# Fitting a minibinder to a DUF3795 domain-containing protein

How can a small helical protein grip a surface that mixes oily rings with charged and polar groups? It must cover the nonpolar atoms while giving buried polar atoms partners to replace the water they lose. Here a 90-residue minibinder faces that problem on a DUF3795 domain-containing protein. All structures and binding effects below are computed, not measured.

Target: MGLEELKELKELTAPCGLDCFNCPFYLANDNEELRKQIQAGALSGGYTLSEGEAVCKGCRRENGLIPIRRTHELGLCKVYKCISLKDIESCADCSDFPCDNLHPWADLASVVPHNTKVYNLALIRKMGLEKWAQEKAKSVRETYFNHKFDI

Starting binder: NDEDYLKSNIALFEEIKKEFRDDEDDKELYKALIKHMSWYLIKFVYELKKDDPEKADKAAEKIKKLFEEFIKDEDDYEELLKKLYDVVNQ

Predicted structure:
Amino acid sequence: MGLEELKELKELTAPCGLDCFNCPFYLANDNEELRKQIQAGALSGGYTLSEGEAVCKGCRRENGLIPIRRTHELGLCKVYKCISLKDIESCADCSDFPCDNLHPWADLASVVPHNTKVYNLALIRKMGLEKWAQEKAKSVRETYFNHKFDI
Amino acid sequence: NDEDYLKSNIALFEEIKKEFRDDEDDKELYKALIKHMSWYLIKFVYELKKDDPEKADKAAEKIKKLFEEFIKDEDDYEELLKKLYDVVNQ
């Protein structure tokens, strides 16, 4: 992976362990059909979103205030604030990992809680950011959201 | 929906077991991950019981089996099982 691609990967991996580079809201910046589906409520249980709310550049580029937080005046992301105060790059670098700030229902406006955050951070700690992004991030998301197991 | 949430979490426990459980260097991290995720499954039952006690009881039985399969040999097993029992019988 080249230096520019690694820099992009770092910016598109949330401090809380979300893989923004695979997130539909991020992908919608370059996919008009996906953006329109999101606006129509495809990822919010039918709740419609404005054009600006249906895209996201990732919390690092949005300085902890992603569009939905801005339009609903929800304030700064607690995790983003925490890692800034501790002067660390992410929760993967935190000696208190894992903690309650990684609460899966932090985004309860969504359809499904994000328990993948803690697992992604643990993978990043073990295998490193680049290897996790290449080998695990997408499959973890697909396993969690598509229920590709028989129970 | 509730069934999808449980299925998704069972899949994550299986992945965590595969990646972390058998590596001695990961022993403490594995324990922390299992405890963290198990606690939020118990909270899920707590919230579900407010709206649908019968569904909460069924979810708790599935979560009990998950604990038996993935964490019965861990230090926190009895604590988590007790907490699940307390939530069901509140």

The binder's first two helices lie against the target's helices and loops. Every residue mentioned with a number of 97 or above belongs to the target, and the rest belong to the binder. Each mutant is built on the best design so far, initially the starting binder, and compared with it.

## Y5N/S8V/E15Y/E19I

Is Y5N/S8V/E15Y/E19I likely to strengthen binding?

Prediction: No, it probably weakens it. Y15 gains hydrogen bonds to the backbone of target F149 and D150. However, N5 gives up packing on W105 and P113, V8 cannot hydrogen-bond to Y144 or H147 as serine does, and I19 loses the salt bridge to K136. These losses may outweigh the gain.

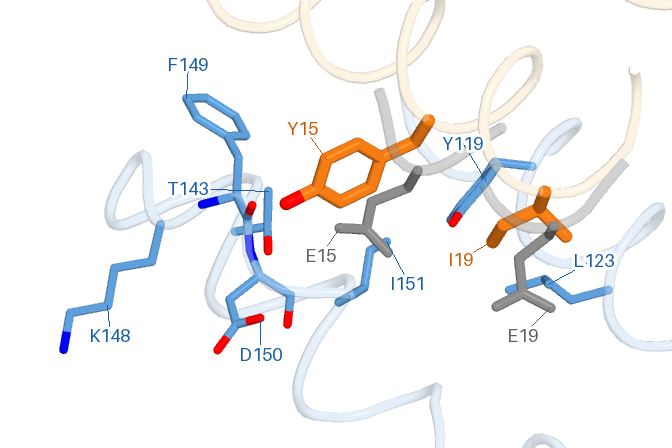
E15Y and E19I near target Y119, L123, F149 and D150, with old side chains gray, new ones orange and target residues blue. These views use one predicted model apiece and draw its polar contacts as dashes; a bond that most other predictions lack is treated as absent in the text.

## E19Q/F20M

Would E19Q/F20M outcompete the starting binder for the target?

Prediction: No, it would plausibly lose by a wide margin. In helix 1, the F20 ring rests against target Y119, A122, L123 and K126, whereas flexible methionine only grazes A122. Neutral Q19 reduces the K136 salt bridge to a hydrogen bond.

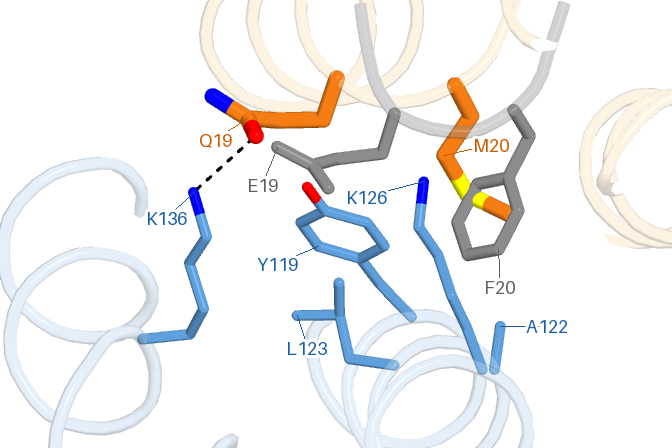
E19Q and F20M beside target Y119, A122, L123, K126 and K136.

## D23L/Y40H

With a budget only for improved binders, does D23L/Y40H qualify?

Prediction: It doesn't; modelled binding goes down. Leucine at loop position 23 removes a salt bridge to target K126. In helix 2, Y40 hydrogen-bonds to D100 and covers H103, P104 and W105, while histidine retains only P104.

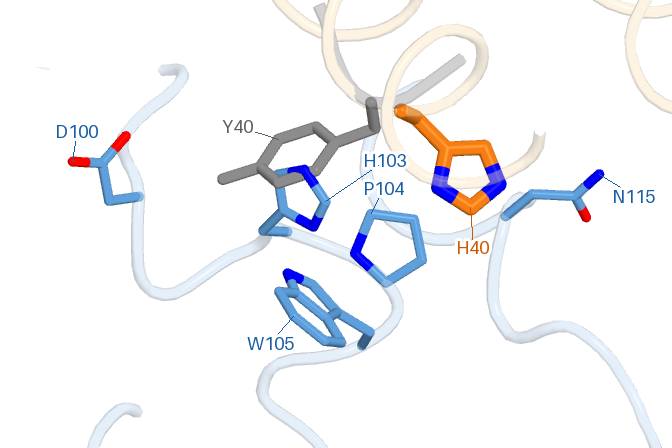
Y40H beside target D100, H103, P104 and W105.

## D26Y/L29I/L33K/H36Y

Does D26Y/L29I/L33K/H36Y bind more tightly than the starting binder?

Prediction: No, far less tightly, and no reliable bound arrangement emerges. These helix 2 substitutions remove the acid paired with target K126 and put a charge where L33 meets nonpolar F97, V118 and A122. Either could be costly, but the four effects cannot be separated.

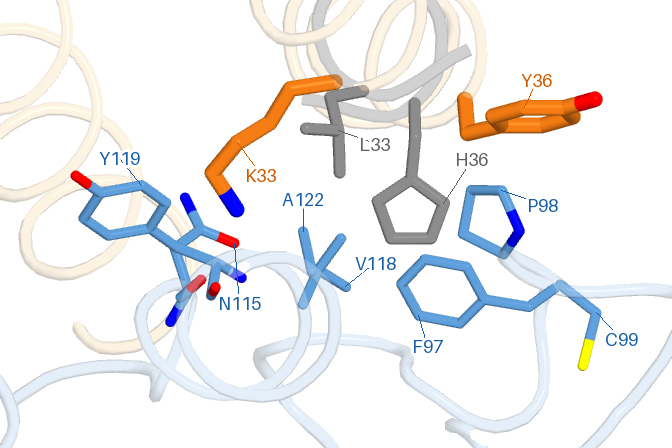
H36Y and L33K near target F97, P98, V118 and A122, with the mutant laid onto the earlier design's pose.

## D23E/L29T/A32E/Y40S

Would D23E/L29T/A32E/Y40S bind better or worse than the starting binder?

Prediction: Better, and it becomes the best design so far. Small, polar S40 hydrogen-bonds to target H103 and still touches P104, while binder H36 gains packing on H103. E32 keeps the P98 contact, but E23 loses the K126 salt bridge and T29 leaves F97.

The contacts do not fully explain the gain. They do suggest that the previous losses at positions 23 and 40 are not harmful in every setting. All four substitutions carry forward.

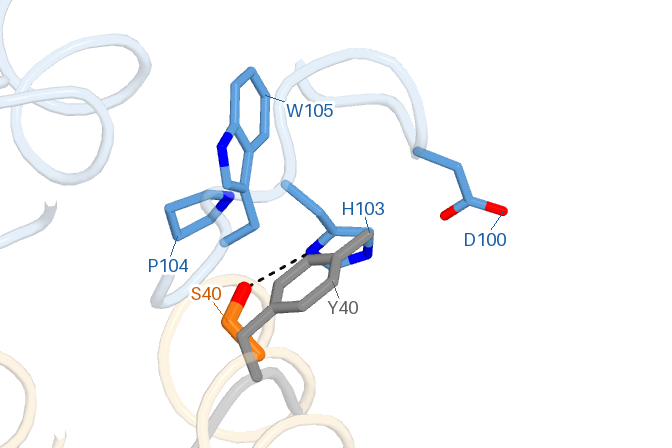
Y40S beside target D100, H103, P104 and W105.

## K7E/I16L

Is K7E/I16L likely to strengthen binding?

Prediction: No, it is probably neutral, so neither substitution is kept. Reversing the charge at position 7 removes a salt bridge to target D150 and packing on H147. Leucine, like isoleucine, rests on Y119. New hydrogen bonds from binder N9 and S40 to N115 may offset the loss.

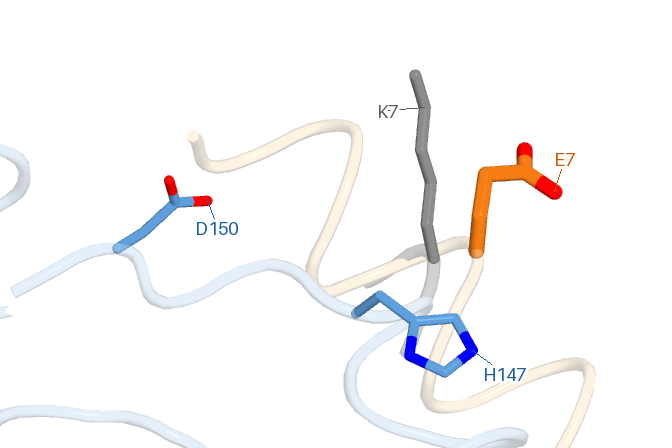
K7E beside target H147 and D150.

## F20L/H36Y

Would F20L/H36Y outcompete the best design so far?

Prediction: No, it would plausibly lose. Y36 keeps the histidine's packing, adds target P104 and hydrogen-bonds to the backbone of C99, L102 and H103. Meanwhile, L20 only brushes Y119 and K126, and binder S40 loses its bond to H103. Extra contacts at one position need not improve the whole interface.

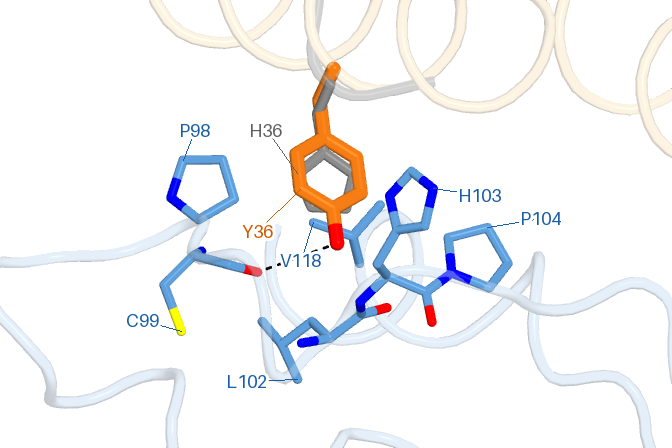
H36Y among target P98, C99, L102, H103, P104 and V118.

## Y5D/E15Q/E19G/S40D

If only stronger binders make the cut, does Y5D/E15Q/E19G/S40D?

Prediction: It doesn't; computed binding drops sharply, with no dependable pose. Glycine removes E19's salt bridges to target K126 and K136 and tends to destabilize helices. Aspartate also replaces the ring that packs on W105, so several causes are possible.

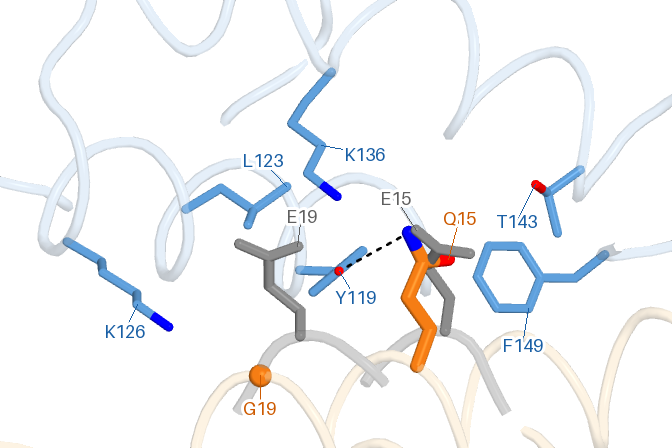
E15Q and E19G near target Y119, L123, K126, K136 and T143.

## N9S/E19S/L33F/S40P

Does N9S/E19S/L33F/S40P bind more tightly than the best design so far?

Prediction: No, far less tightly, and its placement on the target is uncertain. S19 lacks the charge and reach to pair with the target lysines. Proline may distort helix 2, and F33 may crowd target V118 and A122.

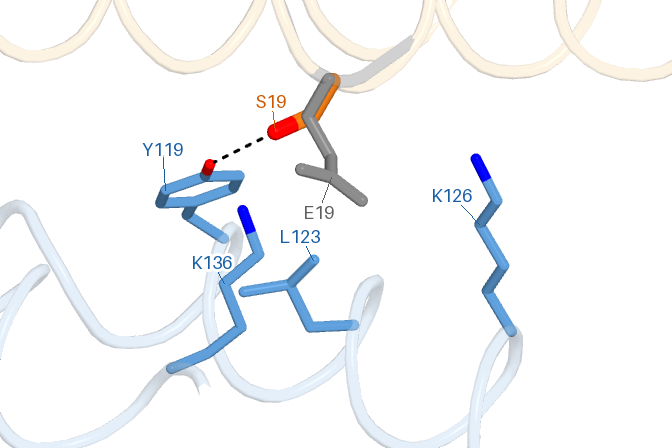
E19S near target Y119, L123, K126 and K136.

## I16T/F20L/D26Y/K62R

Would I16T/F20L/D26Y/K62R bind better or worse than the best design so far?

Prediction: Much worse. T16 scarcely reaches target Y119, L20 makes no lasting contact, and Y26 lies against K126 without the salt bridge. Position 62, in helix 3, only skims I151 either way. Weakening packing and charge pairing in the same patch probably accounts for the drop.

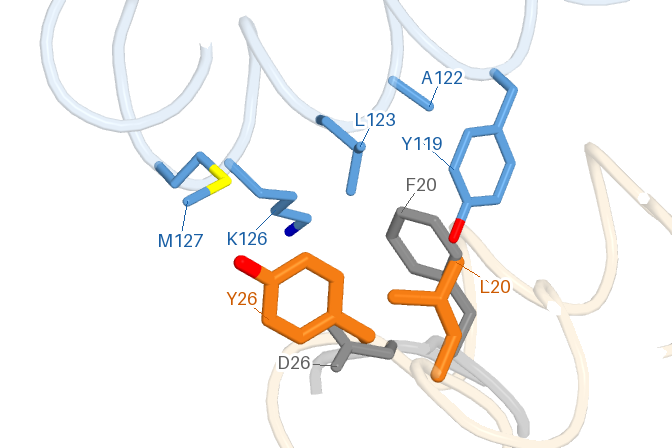
F20L and D26Y near target Y119, A122, L123 and K126.

## Y5N/F20L

Is Y5N/F20L likely to strengthen binding?

Prediction: No, it probably weakens it greatly. Helix 1 loses a ring near each end. N5 abandons packing on target W105, A106 and N115, and L20 just grazes Y119 and K126. Binder E19 also stops packing on Y119, suggesting that the disruption spreads.

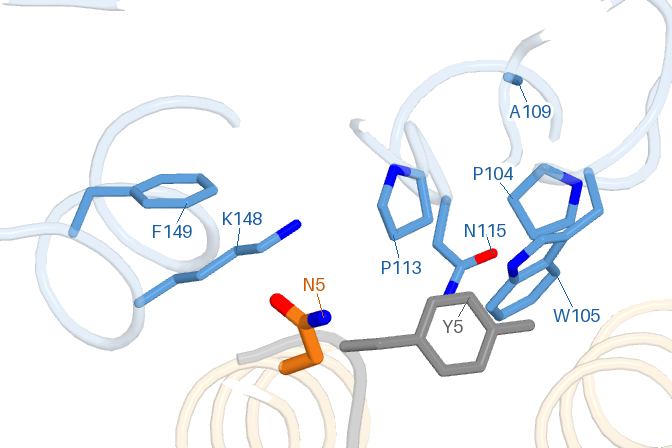
Y5N near target W105, P113 and N115.

## S8T/I10L/F20Q/K62L

Would S8T/I10L/F20Q/K62L outcompete the best design so far?

Prediction: No, it would plausibly lose badly, and no convincing complex forms. The changes opposite target Y144 and F149 are conservative, and K62 has little contact to lose. Polar glutamine in place of the well-packed F20 is the leading suspect, though it is not tested alone.

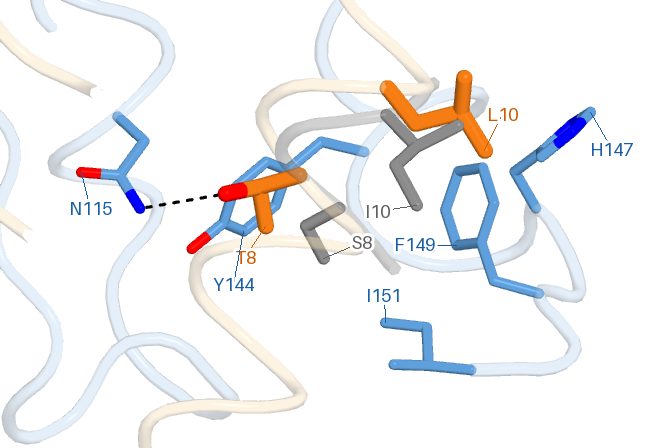
S8T and I10L near target Y144, H147, F149 and I151.

## A11E/E19T/F20Y/D26P

Does A11E/E19T/F20Y/D26P earn a place in a budget reserved for improvements?

Prediction: It doesn't; expected binding falls steeply, leaving the pose unresolved. Both acids paired with target K126 disappear, and proline enters helix 2. Y20 keeps a ring, but these accompanying changes hide whether its hydroxyl is tolerated.

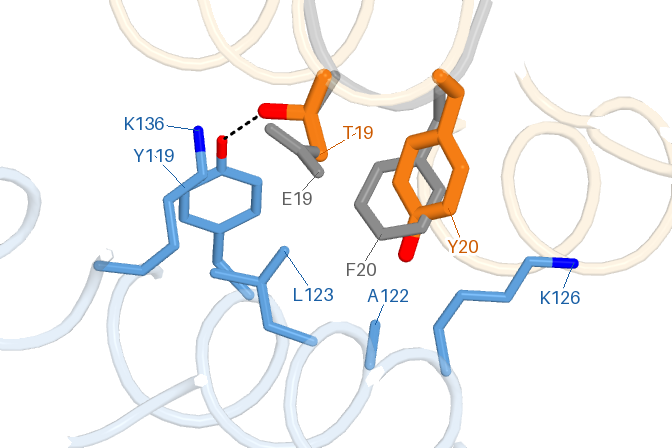
E19T and F20Y beside target Y119, A122, L123, K126 and K136.

## Y5E/S8T/E15G/S40E

Does Y5E/S8T/E15G/S40E bind more tightly than the best design so far?

Prediction: No, less tightly. T8 adds a hydrogen bond to the target Y144 backbone, but E5 loses packing on W105 and G15 has no side chain to lay against Y119 or T143. E40 touches H103 without serine's hydrogen bond, and binder H36 loses L102 and H103. The combined losses probably dominate.

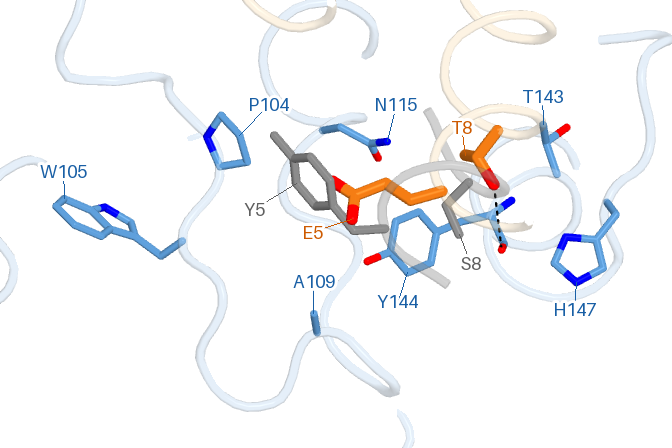
Y5E and S8T near target W105, N115 and Y144.

## N9D/W39I

Would N9D/W39I bind better or worse than the best design so far?

Prediction: Better, so both substitutions carry forward into the new best design so far. Two glancing contacts become firmer: D9 in helix 1 hydrogen-bonds to target N115, and I39 in helix 2 packs on H103. A carboxylate is a good acceptor for an amide NH, and compact isoleucine may fit more easily than tryptophan. Either could drive the gain, which comes even though binder Y5 leaves W105 and A106.

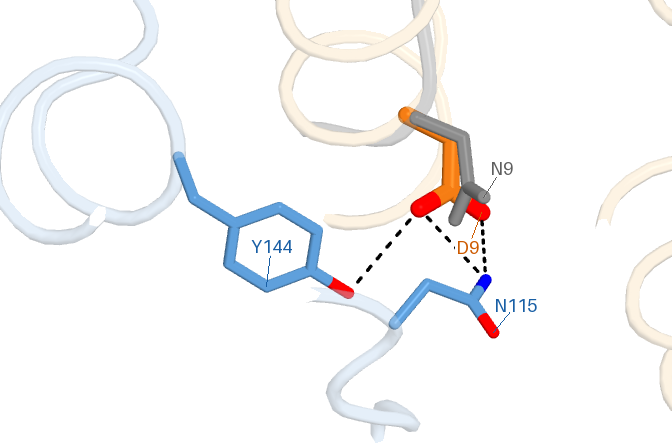
N9D beside target N115 and Y144.

## K7E/A11G

Is K7E/A11G likely to strengthen binding?

Prediction: No, it is probably neutral, and it is not kept. Position 7 trades packing on target I151 for a hydrogen bond to the F149 backbone. Position 11 stays marginal, near T143. Both K7E mutants come out level, suggesting that this charge matters little.

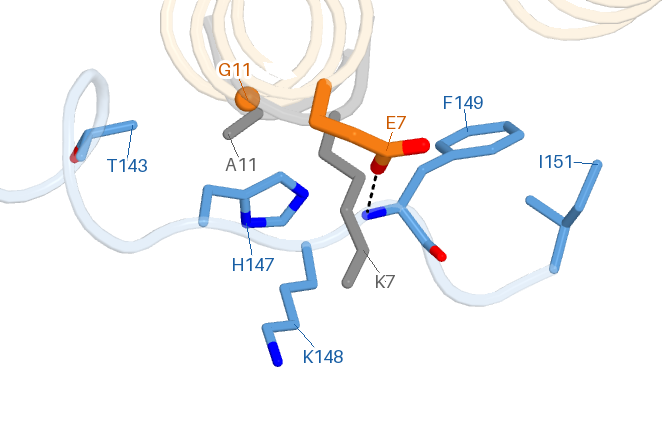
K7E and A11G near target T143, H147, F149 and I151.

## S8N/T29F

Would S8N/T29F outcompete the best design so far?

Prediction: No, it would plausibly lose heavily. N8 preserves serine's contacts with target Y144, and F29 gains packing on F97 and A122, so the local contacts do not explain the drop. The added bulk may shift the binder, since K7, D26 and E32 lose packing on I151, K126 and P98, respectively.

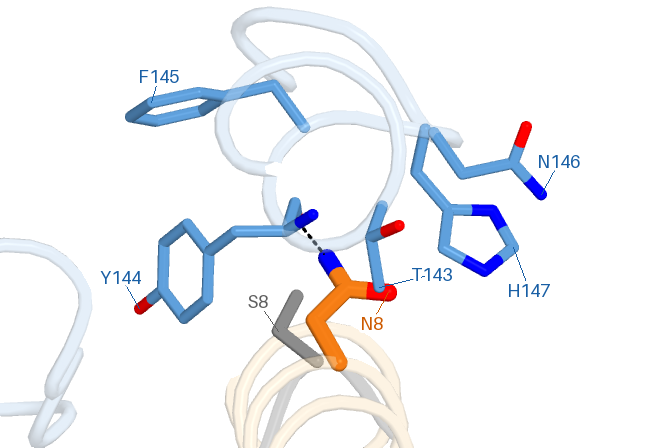
S8N beside target T143, Y144 and H147.

## The resulting design

The best design overall is the starting binder with N9D/D23E/L29T/A32E/W39I/Y40S. It is predicted to bind better than the start, with a confidently modelled interface.

Final binder: NDEDYLKSDIALFEEIKKEFRDEEDDKETYKELIKHMSISLIKFVYELKKDDPEKADKAAEKIKKLFEEFIKDEDDYEELLKKLYDVVNQ

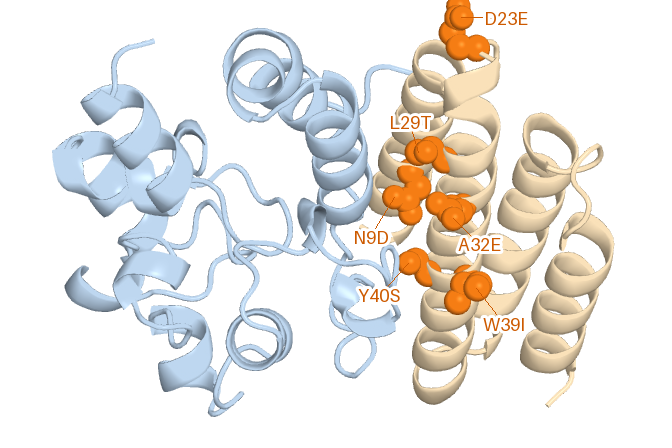
The final complex, with the target pale blue, the binder pale orange and side chains that differ from the start shown as orange spheres.

## What this target wants

The predictions favor phenylalanine at binder position 20, against target Y119, A122, L123 and K126. They also favor acids beside it: E19 for K126 and K136, and D26 for K126. Every mutant that alters one of these three fares worse, although no substitution is tested alone.

Along helix 1, the favored design uses a small S8 at the target Y144 backbone, an acceptor at position 9 for N115, and an aliphatic side chain at 16 for Y119. Along helix 2, it uses L33 on V118 and A122, and H36, I39 and S40 around H103. Positions 7 and 11 appear more forgiving.

The predictions argue against stripping those acids, replacing F20, placing proline in the helices or adding bulk at 8 and 29 together. Polar replacements for Y5 also appear only in losing mutants, although that ring makes no steady contact in the final complex.